Engineer: Which surface does this nanobody cover? Its target is a NIF system FeS cluster assembly NifU C-terminal domain-containing protein from the Patescibacteria group.

Target sequence: MDKSSEISKIKEILAQTEPYVVGHGGHLEFVSWQPESGVVEVKLEGACETCVLSEITIKFGLAEALQKQLPQVKEVKAWR

Starting nanobody: EVQLLESGGGLVQPGGSLRLSCAASGFNISNHLMSWVRQAPGKGPEWVSGIQSRGGTIYYARSVKGRFTISRDNSKNTLYLQMNSLRAEDTAVYYCARWEVRLTDSGFTLELDYRGQGTLVTVSS

Folding the sequences together gives this model.
Amino acid sequence: MDKSSEISKIKEILAQTEPYVVGHGGHLEFVSWQPESGVVEVKLEGACETCVLSEITIKFGLAEALQKQLPQVKEVKAWR
Amino acid sequence: EVQLLESGGGLVQPGGSLRLSCAASGFNISNHLMSWVRQAPGKGPEWVSGIQSRGGTIYYARSVKGRFTISRDNSKNTLYLQMNSLRAEDTAVYYCARWEVRLTDSGFTLELDYRGQGTLVTVSS
Repeated sequence: MDKSSEISKIKEILAQTEPYVVGHGGHLEFVSWQPESGVVEVKLEGACETCVLSEITIKFGLAEALQKQLPQVKEVKAWR
Repeated sequence: EVQLLESGGGLVQPGGSLRLSCAASGFNISNHLMSWVRQAPGKGPEWVSGIQSRGGTIYYARSVKGRFTISRDNSKNTLYLQMNSLRAEDTAVYYCARWEVRLTDSGFTLELDYRGQGTLVTVSS
């Protein structure tokens, strides 16, 4: 699968997660895909920083969801 | 029946180290997203570290990165947290947690479905 097809799949998966993220007070935006390192970068705003469902917890769940469908994904980095 | 049993907590001086263990039964920890969550007195729970089901990719909260190390031993069905350079602000009850992540036609969900009773870590001089 080429980089362009991988980006399209990642965006599709992120779009499926957006209602959950919005429901927890957040907003999610695709930033980049680095196939050589396996890193997906996203912009994640809003979410509670001190609760169990913090932006870090949401990032952790996104990484798991992405890896299940696109195994070359190794890590999700979230920027504000 | 799913059970998670934490151990290894105690009283330690600042700068010290502890290793927490989480013995799991009723499921295979390698098949699930596993984490450590802590709750300090009078505060809400805080996610500390997690390990992915596939590939074993590891994440840390900023406050513990470089000091704490999560690991698992699949042959013992046990999750560990090695805590070094402990600080007073690390004082908390530490819980082992199992998460369910689902991505289906009906959408994405992320749920903490099981946790143990916790093990107390007190960092005080």

Analyst: It covers a largely helical face, where the target's nonpolar Ile56, Phe60 and Ala63 lie beside acidic Glu64. CDR2 also reaches a target strand at Val76, and CDR3 reaches the helix carrying target Tyr20. Numbering is sequential along each chain, not by antibody convention. Every structure and outcome here is computed rather than measured.

Engineer: How does Tyr59→Asn + Val101→Arg in the nanobody look for binding?

Analyst: Poor; predicted binding deteriorates. In CDR2, Tyr59 lies against target Lys59, Phe60, Ala63 and Glu75 and hydrogen-bonds to the Val76 backbone. In CDR3, Val101 meets target Glu64 and Ala65. The variant has no reliable placement, perhaps because both replacements are more polar.

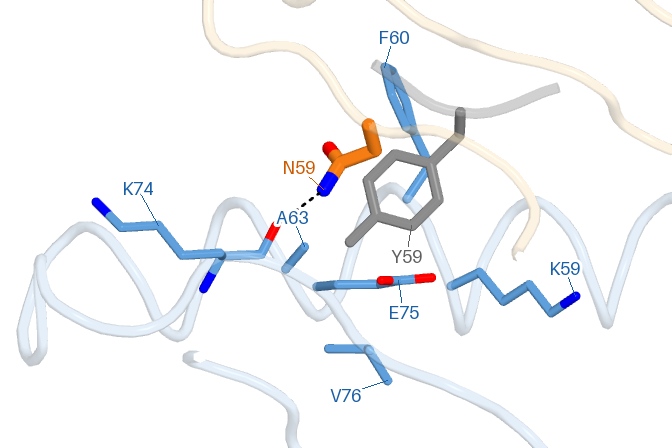
Tyr59→Asn near target Phe60 and Val76, with the old side chain gray, the new one orange and target residues blue. In every panel, a dashed line is a polar contact in that particular model; the text counts only contacts that most of the models share.

Engineer: How would Thr57→Ser + Thr109→Gln change engagement with the target?

Analyst: It leaves predicted engagement about the same, so neither is kept. Serine retains the hydroxyl at CDR2 position 57, and the hydrogen bond to the target's Lys74 backbone persists. CDR3 residue 109 only grazes target Tyr20 either way.

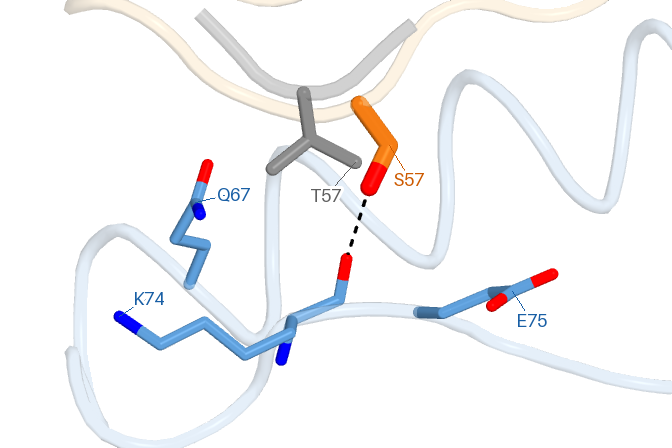
Thr57→Ser beside target Gln67, Lys74 and Glu75.

Engineer: What is the expected affinity change for Ser53→Gly + Leu103→Asn?

Analyst: A predicted decrease, with no dependable binding geometry. Ser53 in CDR2 hydrogen-bonds to target Glu64 through both backbone and side chain, while Leu103 in CDR3 rests on target Ile13 and Gln16. Losing either the hydroxyl or the hydrophobic contact could be responsible.

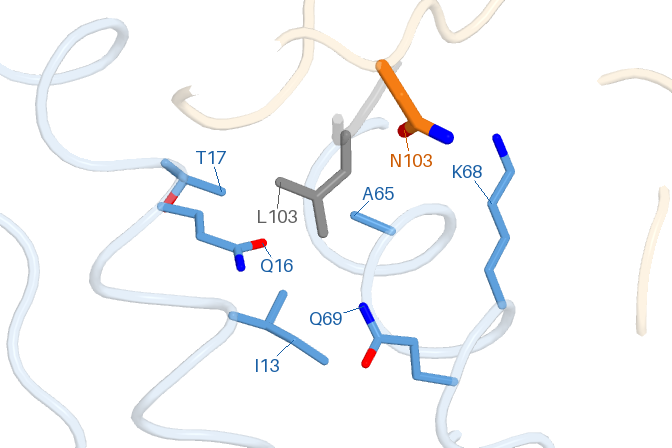
Leu103→Asn near target Ile13 and Gln16.

Engineer: What is the impact of Gly50→Asp + Tyr59→Val on binding strength?

Analyst: Modelled strength decreases, and the placement is uncertain. Gly50 in CDR2 just brushes target Phe60, so aspartate may put a charge against that ring. Valine also lacks the reach and hydroxyl with which Tyr59 meets the target strand.

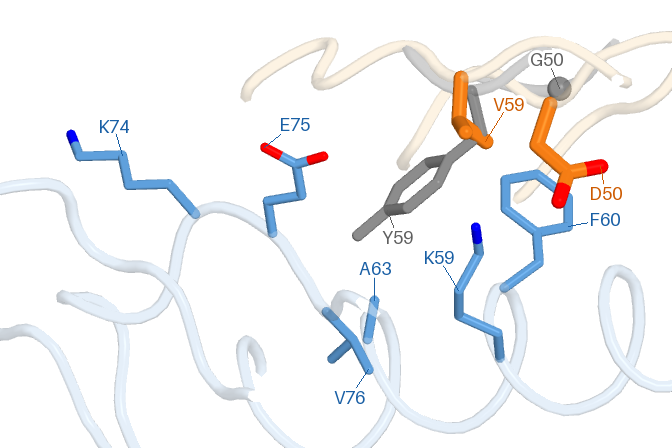
Gly50→Asp + Tyr59→Val overlaid on the baseline pose, near target Phe60 and Val76.

Engineer: Arg54→Phe + Trp99→Arg: good idea or bad idea?

Analyst: Bad idea; predicted binding drops, and no clear complex emerges. Arg54 in CDR2 only skims target Gln67, Lys68 and Pro71, whereas Trp99 in CDR3 presses on target Val52. Charge may suit that nonpolar spot poorly, though the two effects cannot be separated.

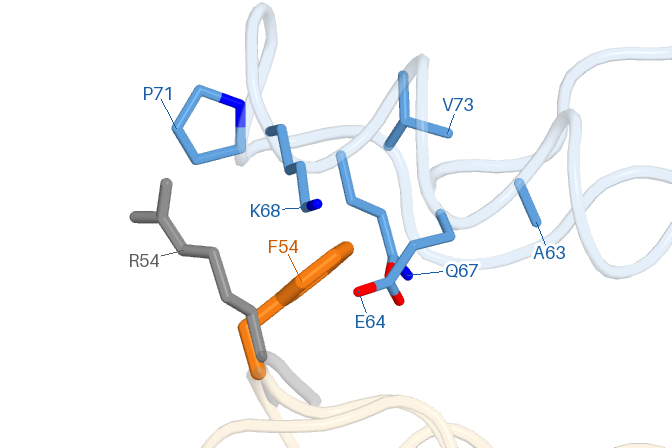
Arg54→Phe overlaid on the baseline pose, near target Gln67, Lys68 and Pro71.

Engineer: Does Thr57→Tyr + Leu112→Lys improve complementarity?

Analyst: No, computed binding worsens, without a trustworthy pose. Tyrosine may be too bulky where Thr57 bonds to the target's Lys74 backbone. Leu112 in CDR3 has no consistent target contact, but a charge there could disturb the loop.

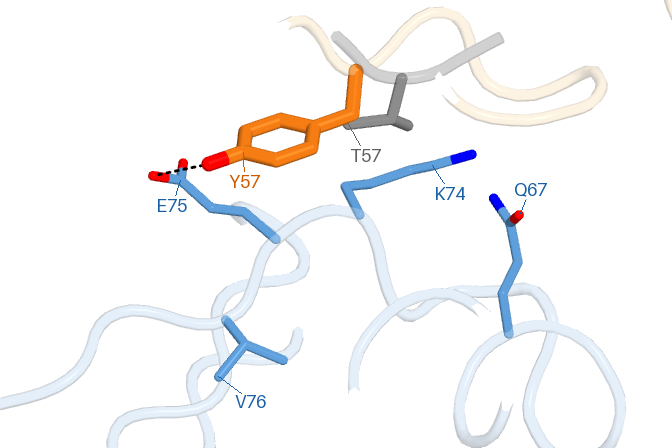
Thr57→Tyr beside target Gln67 and Lys74.

Engineer: How does Phe108→Leu look?

Analyst: Poor; predicted binding weakens. This CDR3 ring bridges the target's helices, touching Thr17 and Tyr20 on one and Gly61 and Ala65 on the other. The leucine variant cannot be placed reliably, suggesting that ring size or shape matters beyond hydrophobicity.

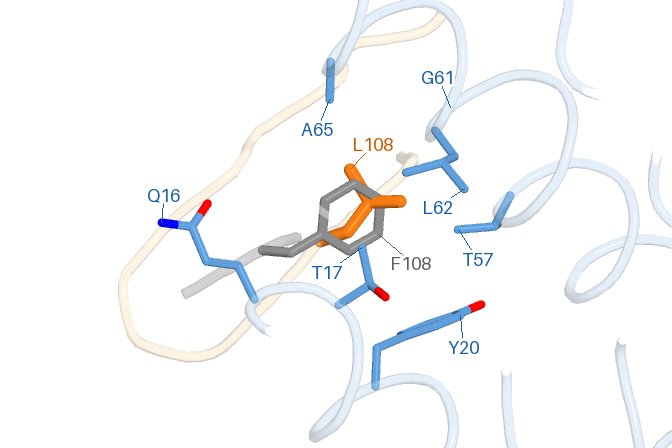
Phe108→Leu among target Thr17, Tyr20, Gly61 and Ala65.

Engineer: How would Gly50→Glu + Ser53→Tyr change engagement?

Analyst: It weakens modelled engagement and leaves the pose unresolved. Glutamate may crowd target Phe60 with a charge, while tyrosine probably cannot reproduce serine's short reach to target Glu64. The starting design remains the baseline.

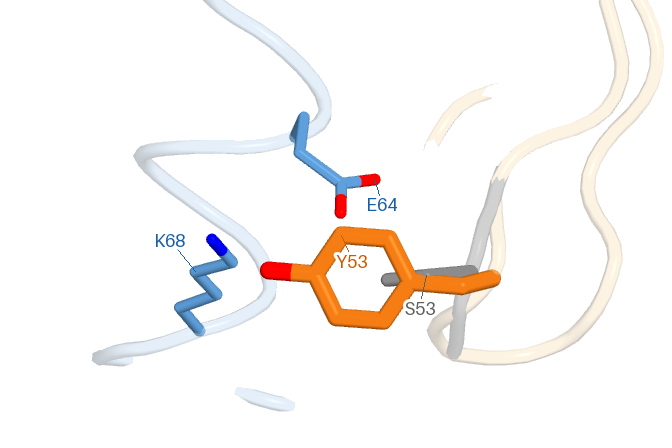
Ser53→Tyr overlaid on the baseline pose, near target Glu64 and Lys68.

Engineer: What affinity change is expected for Asn31→Asp + Leu112→Met?

Analyst: A predicted increase, making this the baseline. CDR1 residue 31 has no lasting target contact before or after, and Met112 gains only a light touch on target Val52. Elsewhere, binder Trp47, Val101 and Phe108 gain contacts with target Thr57, Gly61 and Leu62, respectively, so the benefit may be indirect.

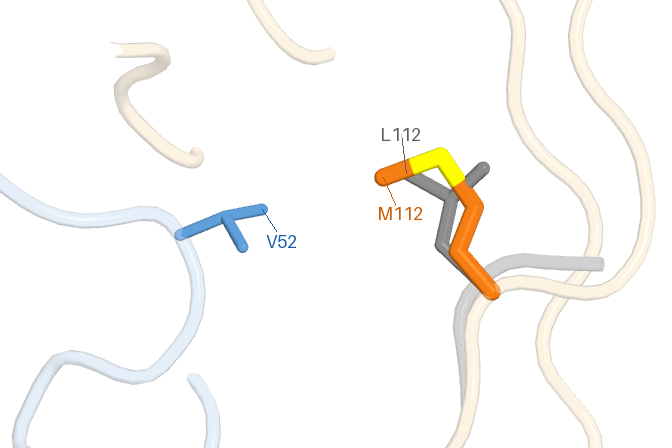
Leu112→Met near target Val52.

Engineer: What does Leu33→Pro + Asp113→Ala do to binding strength?

Analyst: Computed strength increases, and both carry forward. In CDR1, proline sits against target Phe60 and Glu64 just as leucine does, while CDR3 residue 113 makes no stable contact either way. Binder Gln52 shifts its hydrogen bond from the backbone of target Phe60 to that of Ala63. These contacts do not clearly explain the gain.

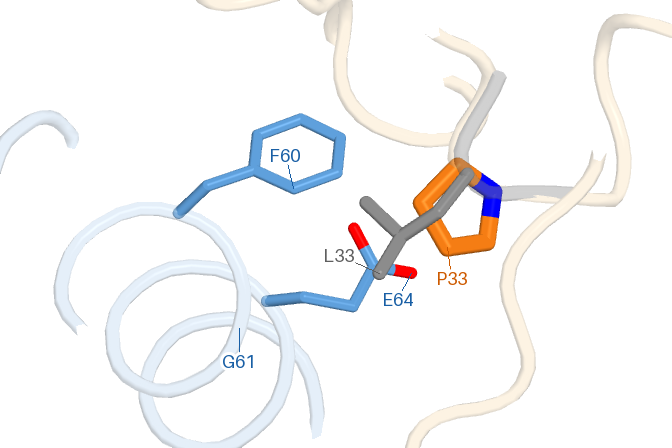
Leu33→Pro beside target Phe60, Gly61 and Glu64.

Engineer: Is Trp99→Gln + Val101→Leu a good idea?

Analyst: No; predicted binding drops sharply, with no credible pose. In this baseline, Trp99 covers target Val52, Thr57 and Phe60, and Val101 fits against target Gly61, Glu64 and Ala65. Glutamine gives up a broad aromatic surface, and leucine may fit the helix less well.

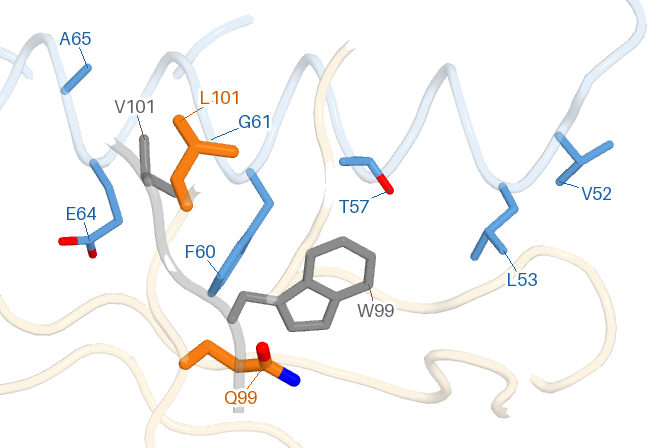
Trp99→Gln + Val101→Leu near target Val52, Phe60 and Ala65.

Engineer: Does Gly55→Val improve complementarity?

Analyst: Yes, modelled binding improves, and valine joins the baseline. Glycine at this CDR2 position has no steady partner, whereas valine leans on target Gln67. That added packing plausibly outweighs the contact lost between binder Gln52 and target Phe60.

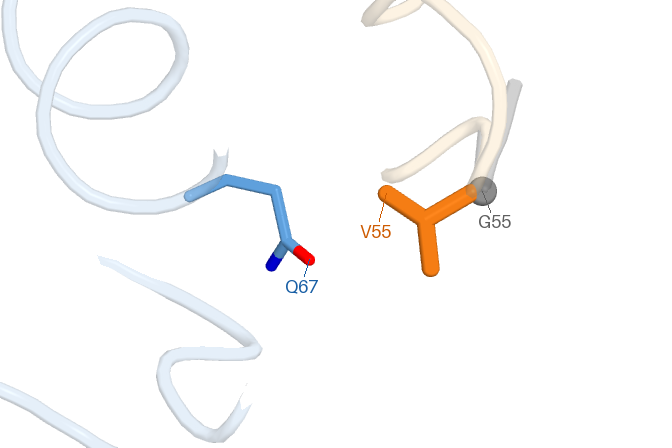
Gly55→Val beside target Gln67.

Engineer: How does Gln52→Thr + Leu110→Ile look?

Analyst: Promising: predicted binding improves, and both are kept. In CDR2, Thr52 gives up the bond to the target's Ala63 backbone but nestles against Phe60, Ala63 and Glu64. Both it and binder Thr57 now hydrogen-bond to target Gln67. In CDR3, Ile110 keeps a backbone bond to target Tyr20 and trades contact with target Thr57 for Leu53. Some contacts with target Val52 and Ile13 disappear, and neither mutation can be credited alone.

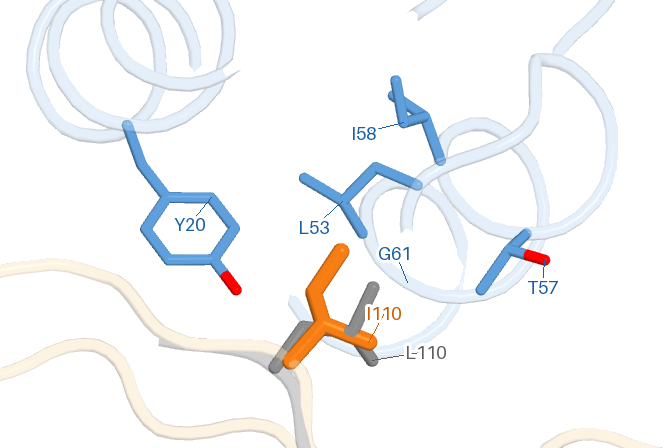
Leu110→Ile among target Tyr20, Leu53, Thr57 and Gly61.

Engineer: How would Ser53→Asp change engagement?

Analyst: It weakens predicted engagement. The backbone bond to target Glu64 survives, but serine's side-chain bond is gone and a negative charge now sits beside the glutamate. Losing the donor and adding repulsion probably both contribute.

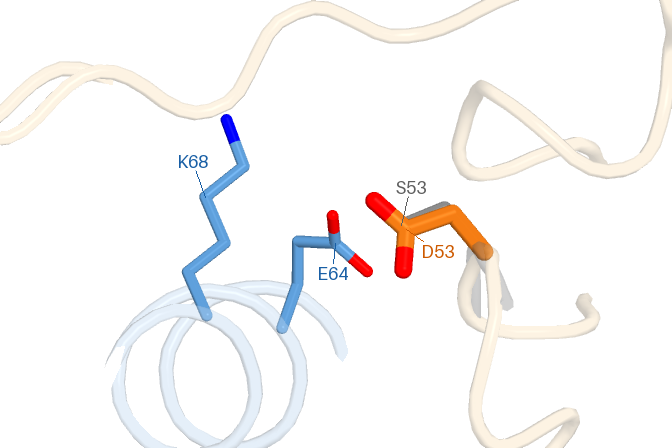
Ser53→Asp near target Glu64 and Lys68.

Engineer: What is the expected affinity change for Pro33→Glu?

Analyst: A large predicted decrease. Glutamate still touches target Phe60 and Glu64, but brings like charge close to the latter, and binder Thr52 loses its packing against target Ala63 and Glu64. Since nonpolar leucine and proline both fit here, charge is the likely problem.

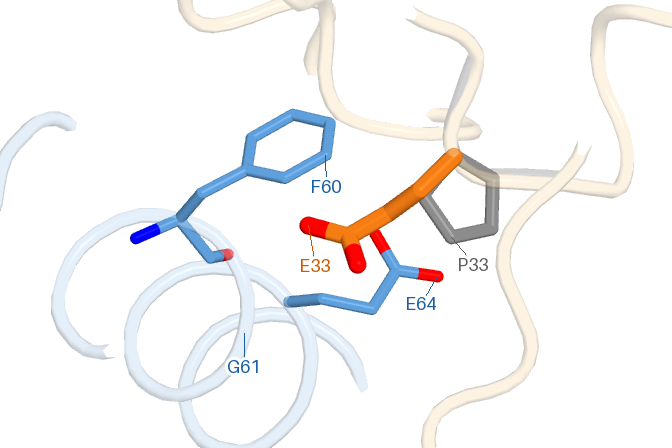
Pro33→Glu beside target Phe60 and Glu64.

Engineer: How does Tyr59→Phe + Val101→Leu affect binding strength?

Analyst: Computed strength decreases. Phenylalanine keeps the ring's contacts on the helix but, lacking the hydroxyl, loses the bond to target Val76, along with the Glu75 contact. Leu101 leaves target Gly61 and Glu64, touching Ala65 and Lys68, and binder Phe108 slips off target Tyr20 and Leu62. Either mutation could account for the loss.

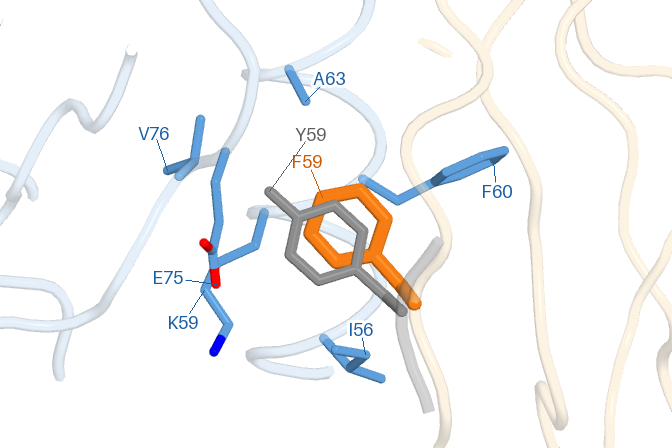
Tyr59→Phe near target Phe60, Glu75 and Val76.

Engineer: Ile110→Leu: good idea or bad?

Analyst: Neither, really. Predicted binding holds about steady, so isoleucine stays. Leucine keeps the backbone bond to target Tyr20 and the packing against Tyr20, Leu53 and Gly61, adding target Thr57. This reversal suggests that Gln52→Thr supplies most of the earlier pair's gain.

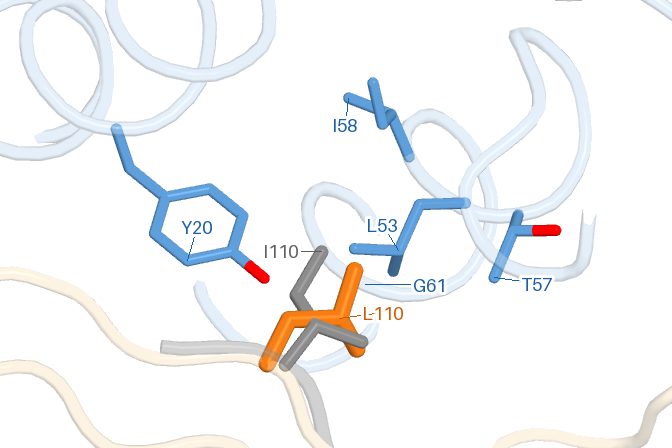
Ile110→Leu among target Tyr20, Leu53, Thr57 and Gly61.

Engineer: Which design comes out best overall?

Analyst: The one carrying Asn31→Asp + Leu33→Pro + Gln52→Thr + Gly55→Val + Leu110→Ile + Leu112→Met + Asp113→Ala. It is predicted to bind far better than the start, with a confidently modelled interface.

Final sequence: EVQLLESGGGLVQPGGSLRLSCAASGFNISDHPMSWVRQAPGKGPEWVSGITSRVGTIYYARSVKGRFTISRDNSKNTLYLQMNSLRAEDTAVYYCARWEVRLTDSGFTIEMAYRGQGTLVTVSS

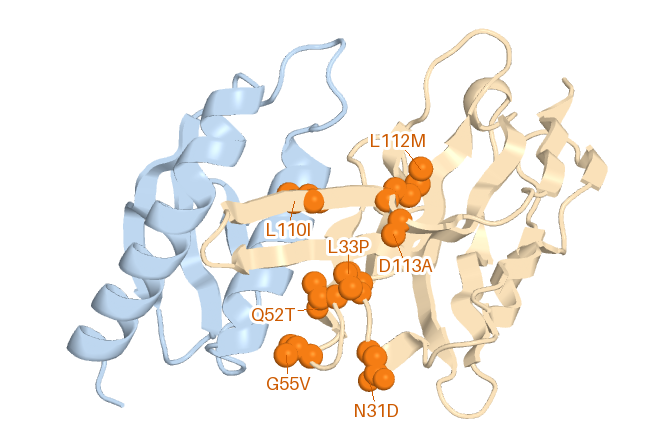
The final complex, with the target pale blue, the binder pale orange and side chains that differ from the start as orange spheres.

Engineer: So what does this target want from a binder?

Analyst: Around target Phe60, Glu64 and Gln67, the predictions favor compact, uncharged binder residues: Pro33 and Val55 for packing, and Thr52, Ser53 and threonine or serine at 57 for hydrogen bonds. They favor aromatic Phe108 between the target's helices and either isoleucine or leucine at binder position 110. They also support keeping the binder's Tyr59 with its hydroxyl, broad Trp99 and small Val101, although that evidence comes from paired mutations.

The clearest thing to avoid is an acidic side chain at binder position 33 or 53, next to target Glu64. Acids at binder position 50 and bulky rings at 53 or 57 also look unfavorable, though less certainly, since each comes with another mutation.